# Side-chain replacements in a minibinder against a Thermus ABM domain-containing protein

The target is an ABM domain-containing protein from *Thermus*.

Target sequence: MVKLQVNDFDAWKQVYDQFADMRREKGVDSSVVLRDATDAHAVWVIHHFPTAEGARAFARSSELREAMRQSGVVGHELWFLQEVERFVY

Starting minibinder: ISPIEFNRELGKWYFFLQKVMDLIEYVEENDVSGEAREIARRMASRVEEFDSVPPSVSNYERLRALFEEIRAIFEELKRLLEREGHSGAAELLQ

All structures and binding outcomes described here come from computation, and none has been measured.

## P55I

When introduced into the binder, P55I is predicted to improve binding. The original loop proline rests against target F80, whereas isoleucine reaches both F80 and R56. Binder Y14 and the backbones of F50 and V53 also gain hydrogen bonds to R56, although binder R8 and L10 lose their contacts with target E77 and L78, respectively. The larger hydrophobic side chain, together with a loop freed of one proline, may help the binder close around R56. This candidate becomes the current lead.

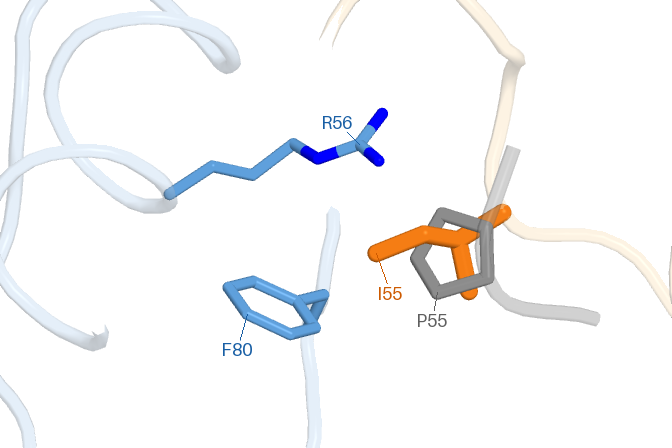
P55I beside target R56 and F80, with the old side chain in gray, the new one in orange and the target's residues in blue. Here and below, any dashes link polar atoms that lie close in one sampled model; some don't hold up in repeat predictions, and the text doesn't count them.

## G11D/V53R/L92F

The G11D/V53R/L92F variant's predicted affinity sinks far below that of the current lead. The binder shifts on the target, and position 11 in helix 1 now grazes target R65 instead of L78. Loop position 53 and helix 4 position 92 lose their backbone hydrogen bonds to target R56 and R65, respectively, and binder Y14 also parts from R56. Aspartate may crowd a space suited to glycine, or the new arginine may be repelled by R56, but their effects cannot be separated.

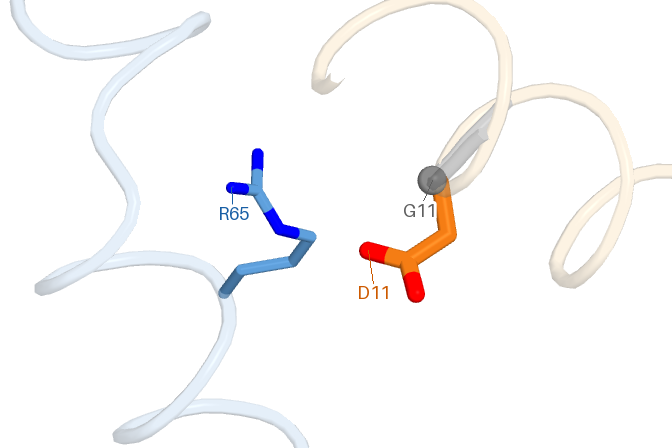
G11D and target R65, with the earlier binder laid onto the new pose.

## Q94S

The Q94S variant is expected to bind the target about as well as the current lead. Glutamine and serine alike only brush target R65 from the binder's C-terminus, so shortening this polar side chain probably gives up little. The replacement is not kept.

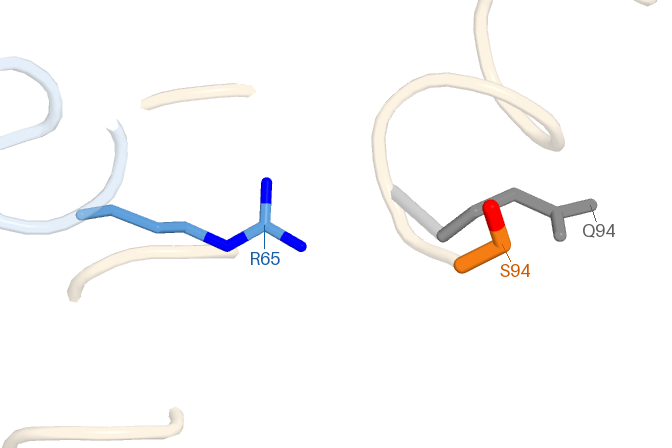
Q94S near target R65.

## N7Y/Y14Q/L92P

Introducing N7Y/Y14Q/L92P severely impairs predicted binding, and the model finds no reliable placement for the binder. In the current lead, N7 lies against target W79, the L92 backbone bonds to target R65, and Y14 hydrogen-bonds to target R56 while spanning R56, A59, R60, L78 and F80. Losing that broad aromatic surface from helix 1 is a plausible cause, though the added bulk at 7 or a proline in helix 4 could contribute.

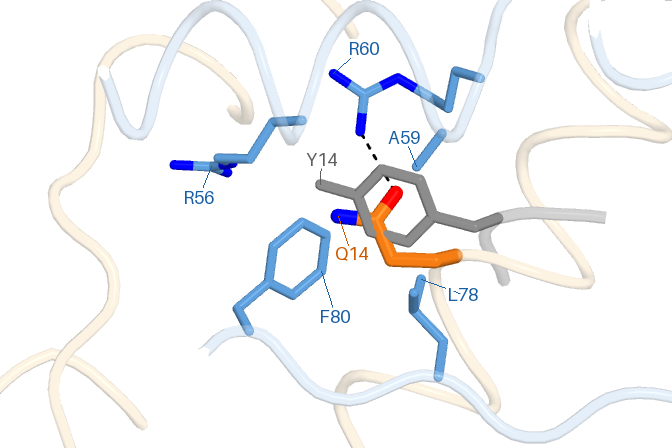
Y14Q with target R56, A59, R60, L78 and F80.

## L10E/L17Q/K19L

The computed affinity of L10E/L17Q/K19L falls well below the current lead's, with no dependable bound structure. All three positions lie in helix 1. Beforehand, L10 and L17 only skim target F80 and R60, respectively, while K19 lies against target R65 despite their shared positive charge. These modest contacts do not readily explain the loss. Making both leucines polar might disturb the binder's own packing, but no replacement is tested alone.

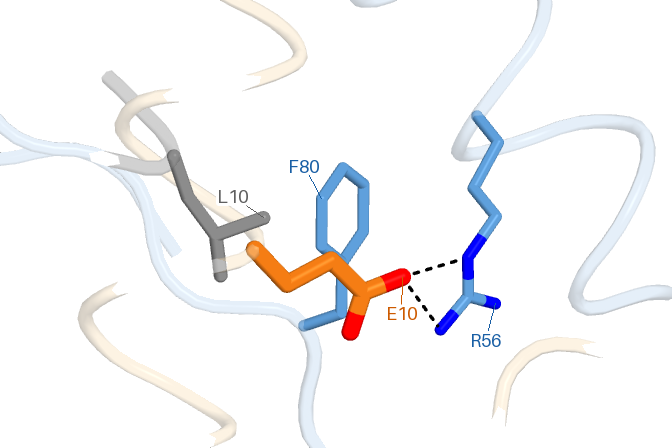
L10E with target R56 and F80.

## P54E

The P54E variant probably binds about as well as the current lead. Like proline, glutamate at this loop position makes only glancing contact with target R56. An acid near an arginine might seem useful, but no salt bridge forms in the model, and proline stays.

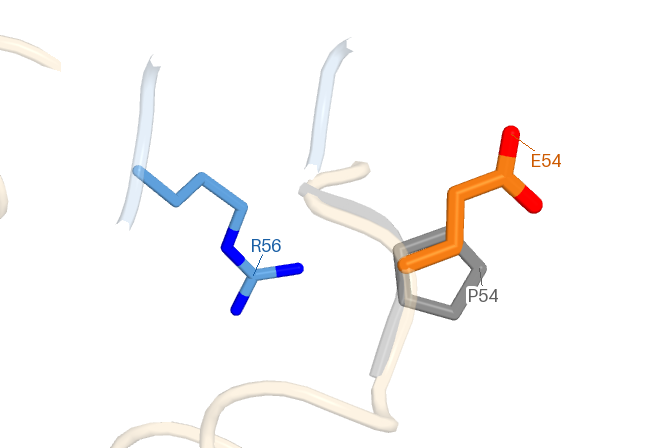
P54E near target R56.

## Q18W

Placed in helix 1, Q18W is predicted to impair binding greatly. Glutamine hydrogen-bonds to the backbone of target A59 and lies against R60 and R65. Tryptophan preserves these interactions and extends to target L64, M68 and H76. However, binder Y14 no longer packs against target R56, and binder K19 leaves target R65. The large ring may gain its contacts by unseating its neighbors.

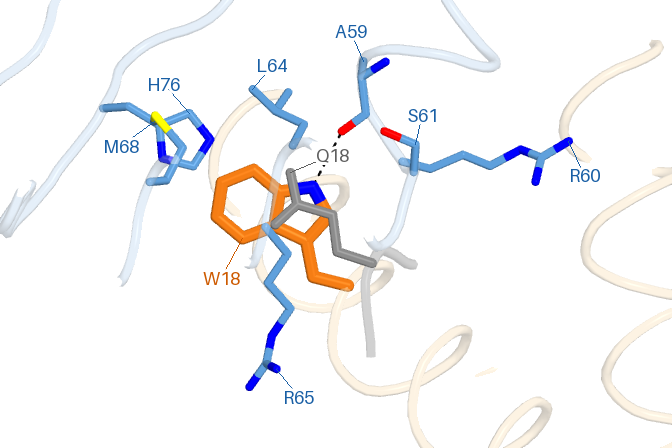
Q18W among target A59, R60, S61, L64, R65, M68 and H76.

## Q18I

The Q18I variant's modelled affinity drops far beneath that of the current lead. Isoleucine touches target R60, S61 and R65, but its hydrocarbon side chain cannot hydrogen-bond to the A59 backbone. Binder K19 and D22 also stop packing against target R65 and S62, respectively, and a new bond from the binder's G11 backbone to target H76 apparently fails to compensate. A branched, nonpolar group seems poorly suited to this site.

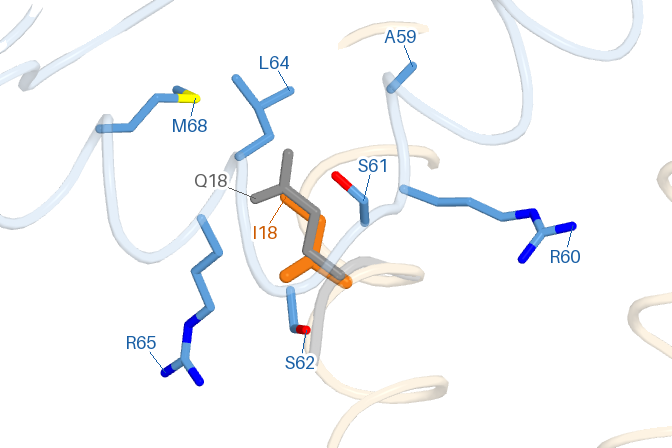
Q18I among target A59, R60, S61, S62, L64, R65 and M68.

## Q18N

The Q18N variant is predicted to bind much worse than the current lead. Asparagine retains the bond to the target's A59 backbone, adds bonds to the backbones of R60 and S61, and still lies against R60 and R65, so the contacts do not explain the result. Together, the replacements at 18 suggest that the site depends on glutamine's particular reach and shape as well as its polarity. Glutamine is retained.

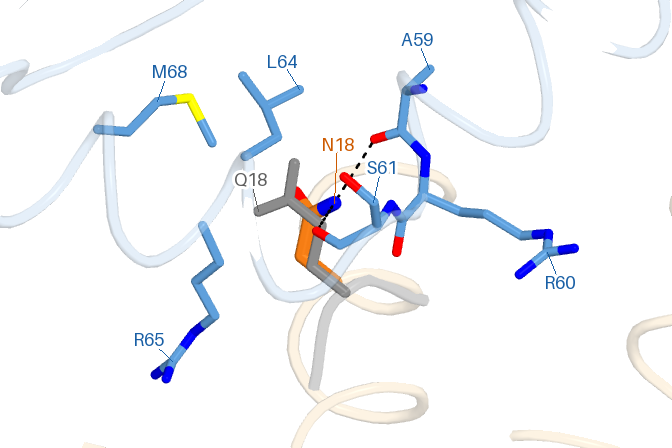
Q18N among target A59, R60, S61, L64, R65 and M68.

## P54L

In this binder, P54L has essentially no effect on predicted binding. Leucine remains at the fringe of target R56, as proline and glutamate do. This loop position probably offers too little contact for its chemistry to matter, and the current lead is unchanged.

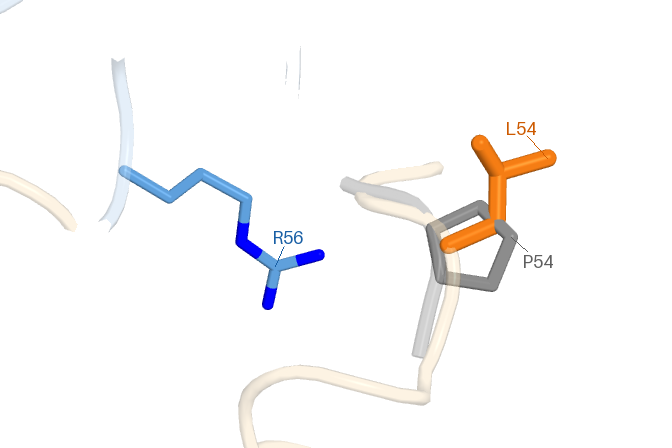
P54L near target R56.

## F15S

The F15S variant's affinity probably stays level with the current lead's. Phenylalanine in helix 1 rests on target M68 and H76, and serine exchanges that packing for a hydrogen bond to H76. Histidine can partner both rings and hydroxyl groups, so the new bond may offset the lost surface. The replacement is not carried forward.

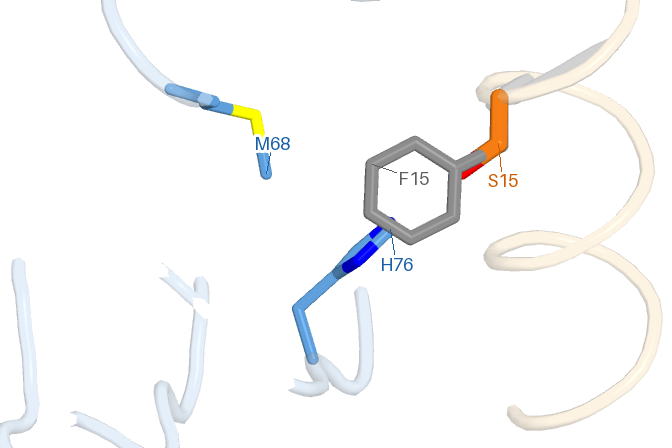
F15S beside target M68 and H76.

## F50L

The F50L variant is expected to bind about as strongly as the current lead. This helix 2 position bonds to target R56 through its backbone, which leucine supplies just as phenylalanine does. Binder L17 comes to rest against target R60, without evident benefit. The aromatic ring appears dispensable, though the current lead keeps it.

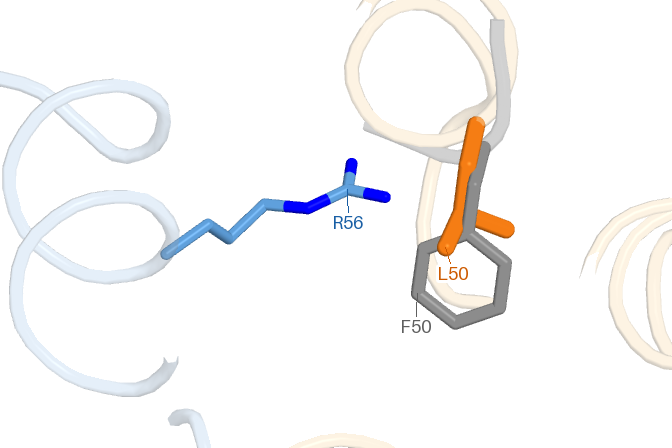
F50L near target R56.

## Y14D

Introduced on its own, Y14D drastically impairs predicted binding and leaves no credible bound arrangement. Tyrosine offers target R56 a hydrogen bond while covering A59, L78, F80 and parts of R56 and R60. Aspartate complements the arginines in charge, but it is probably too short and too polar to cover this partly hydrophobic patch. This candidate isolates position 14 as critical in the model.

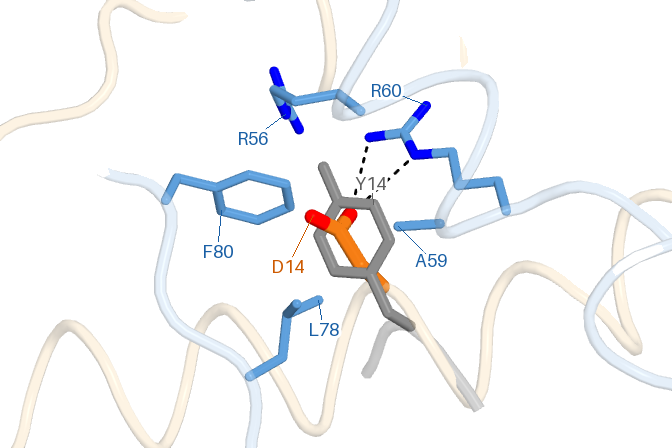
Y14D with target R56, A59, R60, L78 and F80.

## D51P

The D51P variant's computed affinity sinks far below the current lead's. Aspartate in helix 2 forms salt bridges with target R56 and R60, and its backbone also bonds to R56. Proline merely grazes these arginines and target E53. Binder Y14 and F50 lose their hydrogen bonds to R56, and binder V47 leaves R60, although binder R8 and L10 gain contacts with target E77 and F80. Both the missing charge and proline's constraint on the backbone may loosen this region.

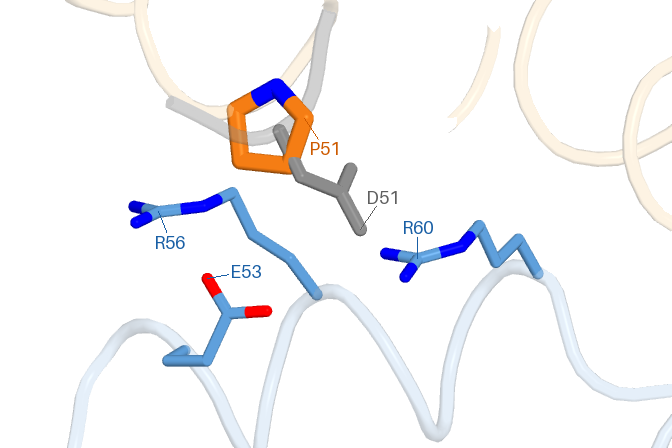
D51P with target E53, R56 and R60.

## V53E

The V53E variant probably binds the target about as well as the current lead. Its loop backbone keeps the hydrogen bond to target R56, and the added acid finds no partner on the target. Binder R8, L10 and G11 pick up contacts with target E77, F80 and H76, respectively, with no net predicted gain. Position 53 seems to contribute mainly its backbone, and valine stays.

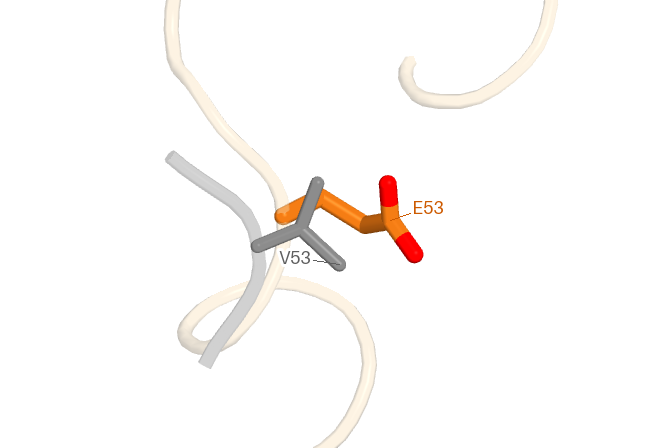
V53E, with no target residue near enough to be drawn.

## Y14K/D51W/I55S

Together, Y14K/D51W/I55S greatly impair predicted binding, and no trustworthy complex emerges. Each replacement removes a partner of target R56: the aromatic ring at 14, the acid at 51 and the hydrophobic group at 55. Lysine also adds positive charge where the current lead meets target R56 and R60. The loss agrees with the single replacements at these positions but cannot be divided among the three.

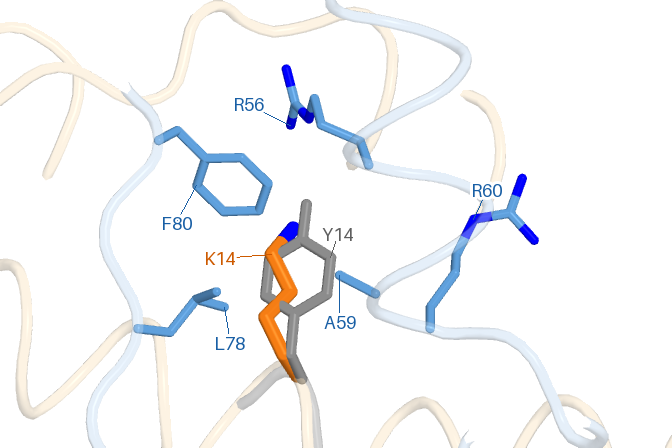
Y14K with target R56, A59, R60, L78 and F80, with the variant laid onto the earlier design's pose.

## D22S

The D22S variant's affinity probably rises above that of the current lead. Aspartate in helix 1 lies against target S62 and forms a salt bridge with R65, whereas serine only brushes both. Giving up a salt bridge does not obviously explain a gain. However, the positive charge of binder K19 no longer sits close to target R65, which may ease repulsion, and an exposed salt bridge can be worth little in water. This candidate becomes the current lead.

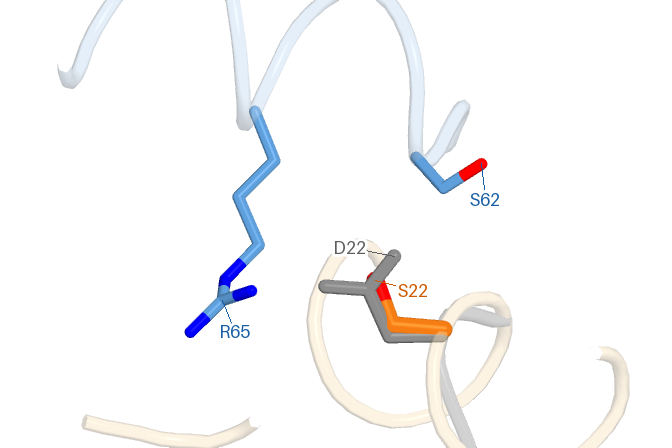
D22S beside target S62 and R65.

## N7P/F15I/E29K

The N7P/F15I/E29K variant is predicted to bind better than the current lead. All three replacements lie in helix 1. Proline keeps asparagine's contact with target W79, and its backbone gains a hydrogen bond to the backbone of strand residue L78, against which binder L10 now packs. Isoleucine reaches target M68 and H76, whereas phenylalanine in the D22S design rests only on H76. Position 29 has no lasting target contact before or after. A closer fit along the target strand may explain the gain, though no single replacement can be credited. All three are kept.

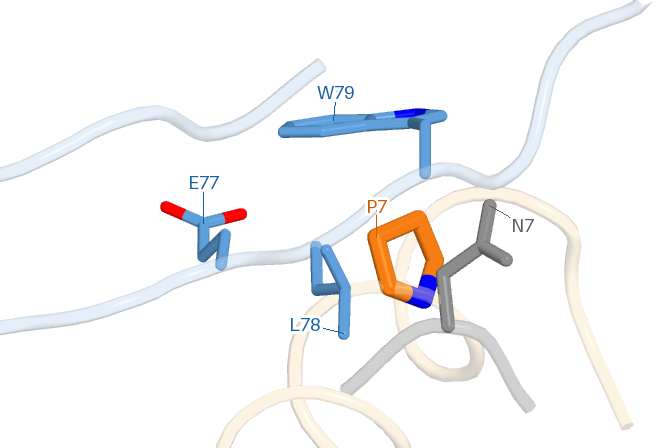
N7P beside target E77, L78 and W79.

## The final design

The best design overall carries N7P/F15I/D22S/E29K/P55I. It is predicted to bind far better than the starting minibinder, and its interface is modelled with confidence.

Final sequence: ISPIEFPRELGKWYIFLQKVMSLIEYVEKNDVSGEAREIARRMASRVEEFDSVPISVSNYERLRALFEEIRAIFEELKRLLEREGHSGAAELLQ

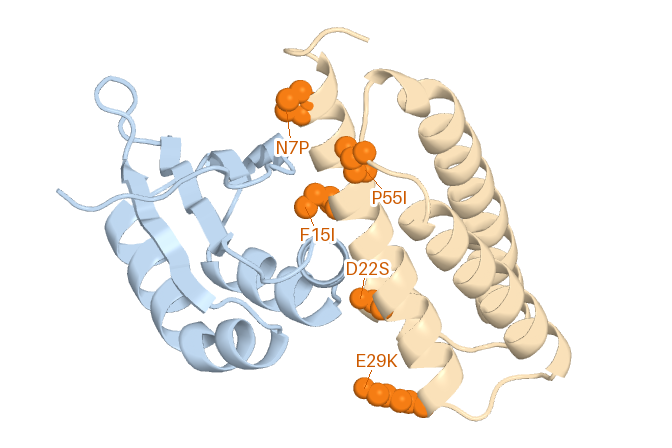
The final complex, with the target in pale blue, the binder in pale orange and the side chains that differ from the start as orange spheres.

## What the predictions favor against this target

The predictions favor a binder that surrounds target R56 and R60 and covers the adjoining L78 and F80. This calls for tyrosine at binder position 14, aspartate at 51 and a hydrophobic side chain such as isoleucine at 55, with the backbones of 50, 51 and 53 placed to hydrogen-bond to R56. At 18, glutamine is preferred to every alternative tried, bonding to the target's A59 backbone between R60 and R65.

Along the target strand from H76 to W79, the best design uses proline at 7, leucine at 10, glycine at 11 and isoleucine at 15, although the evidence for these comes from combined replacements. Small, neutral serine is favored over aspartate at 22. Binder positions 15, 50, 53, 54 and 94 tolerate the single replacements tested.

The models argue against charged side chains in place of Y14, proline at 51, and bulky, branched or shortened substitutes for Q18. They also caution against judging a replacement by added contacts alone, since extra packing or hydrogen bonding at 18 accompanies much weaker predicted binding, while surrendering a salt bridge at 22 accompanies a predicted gain.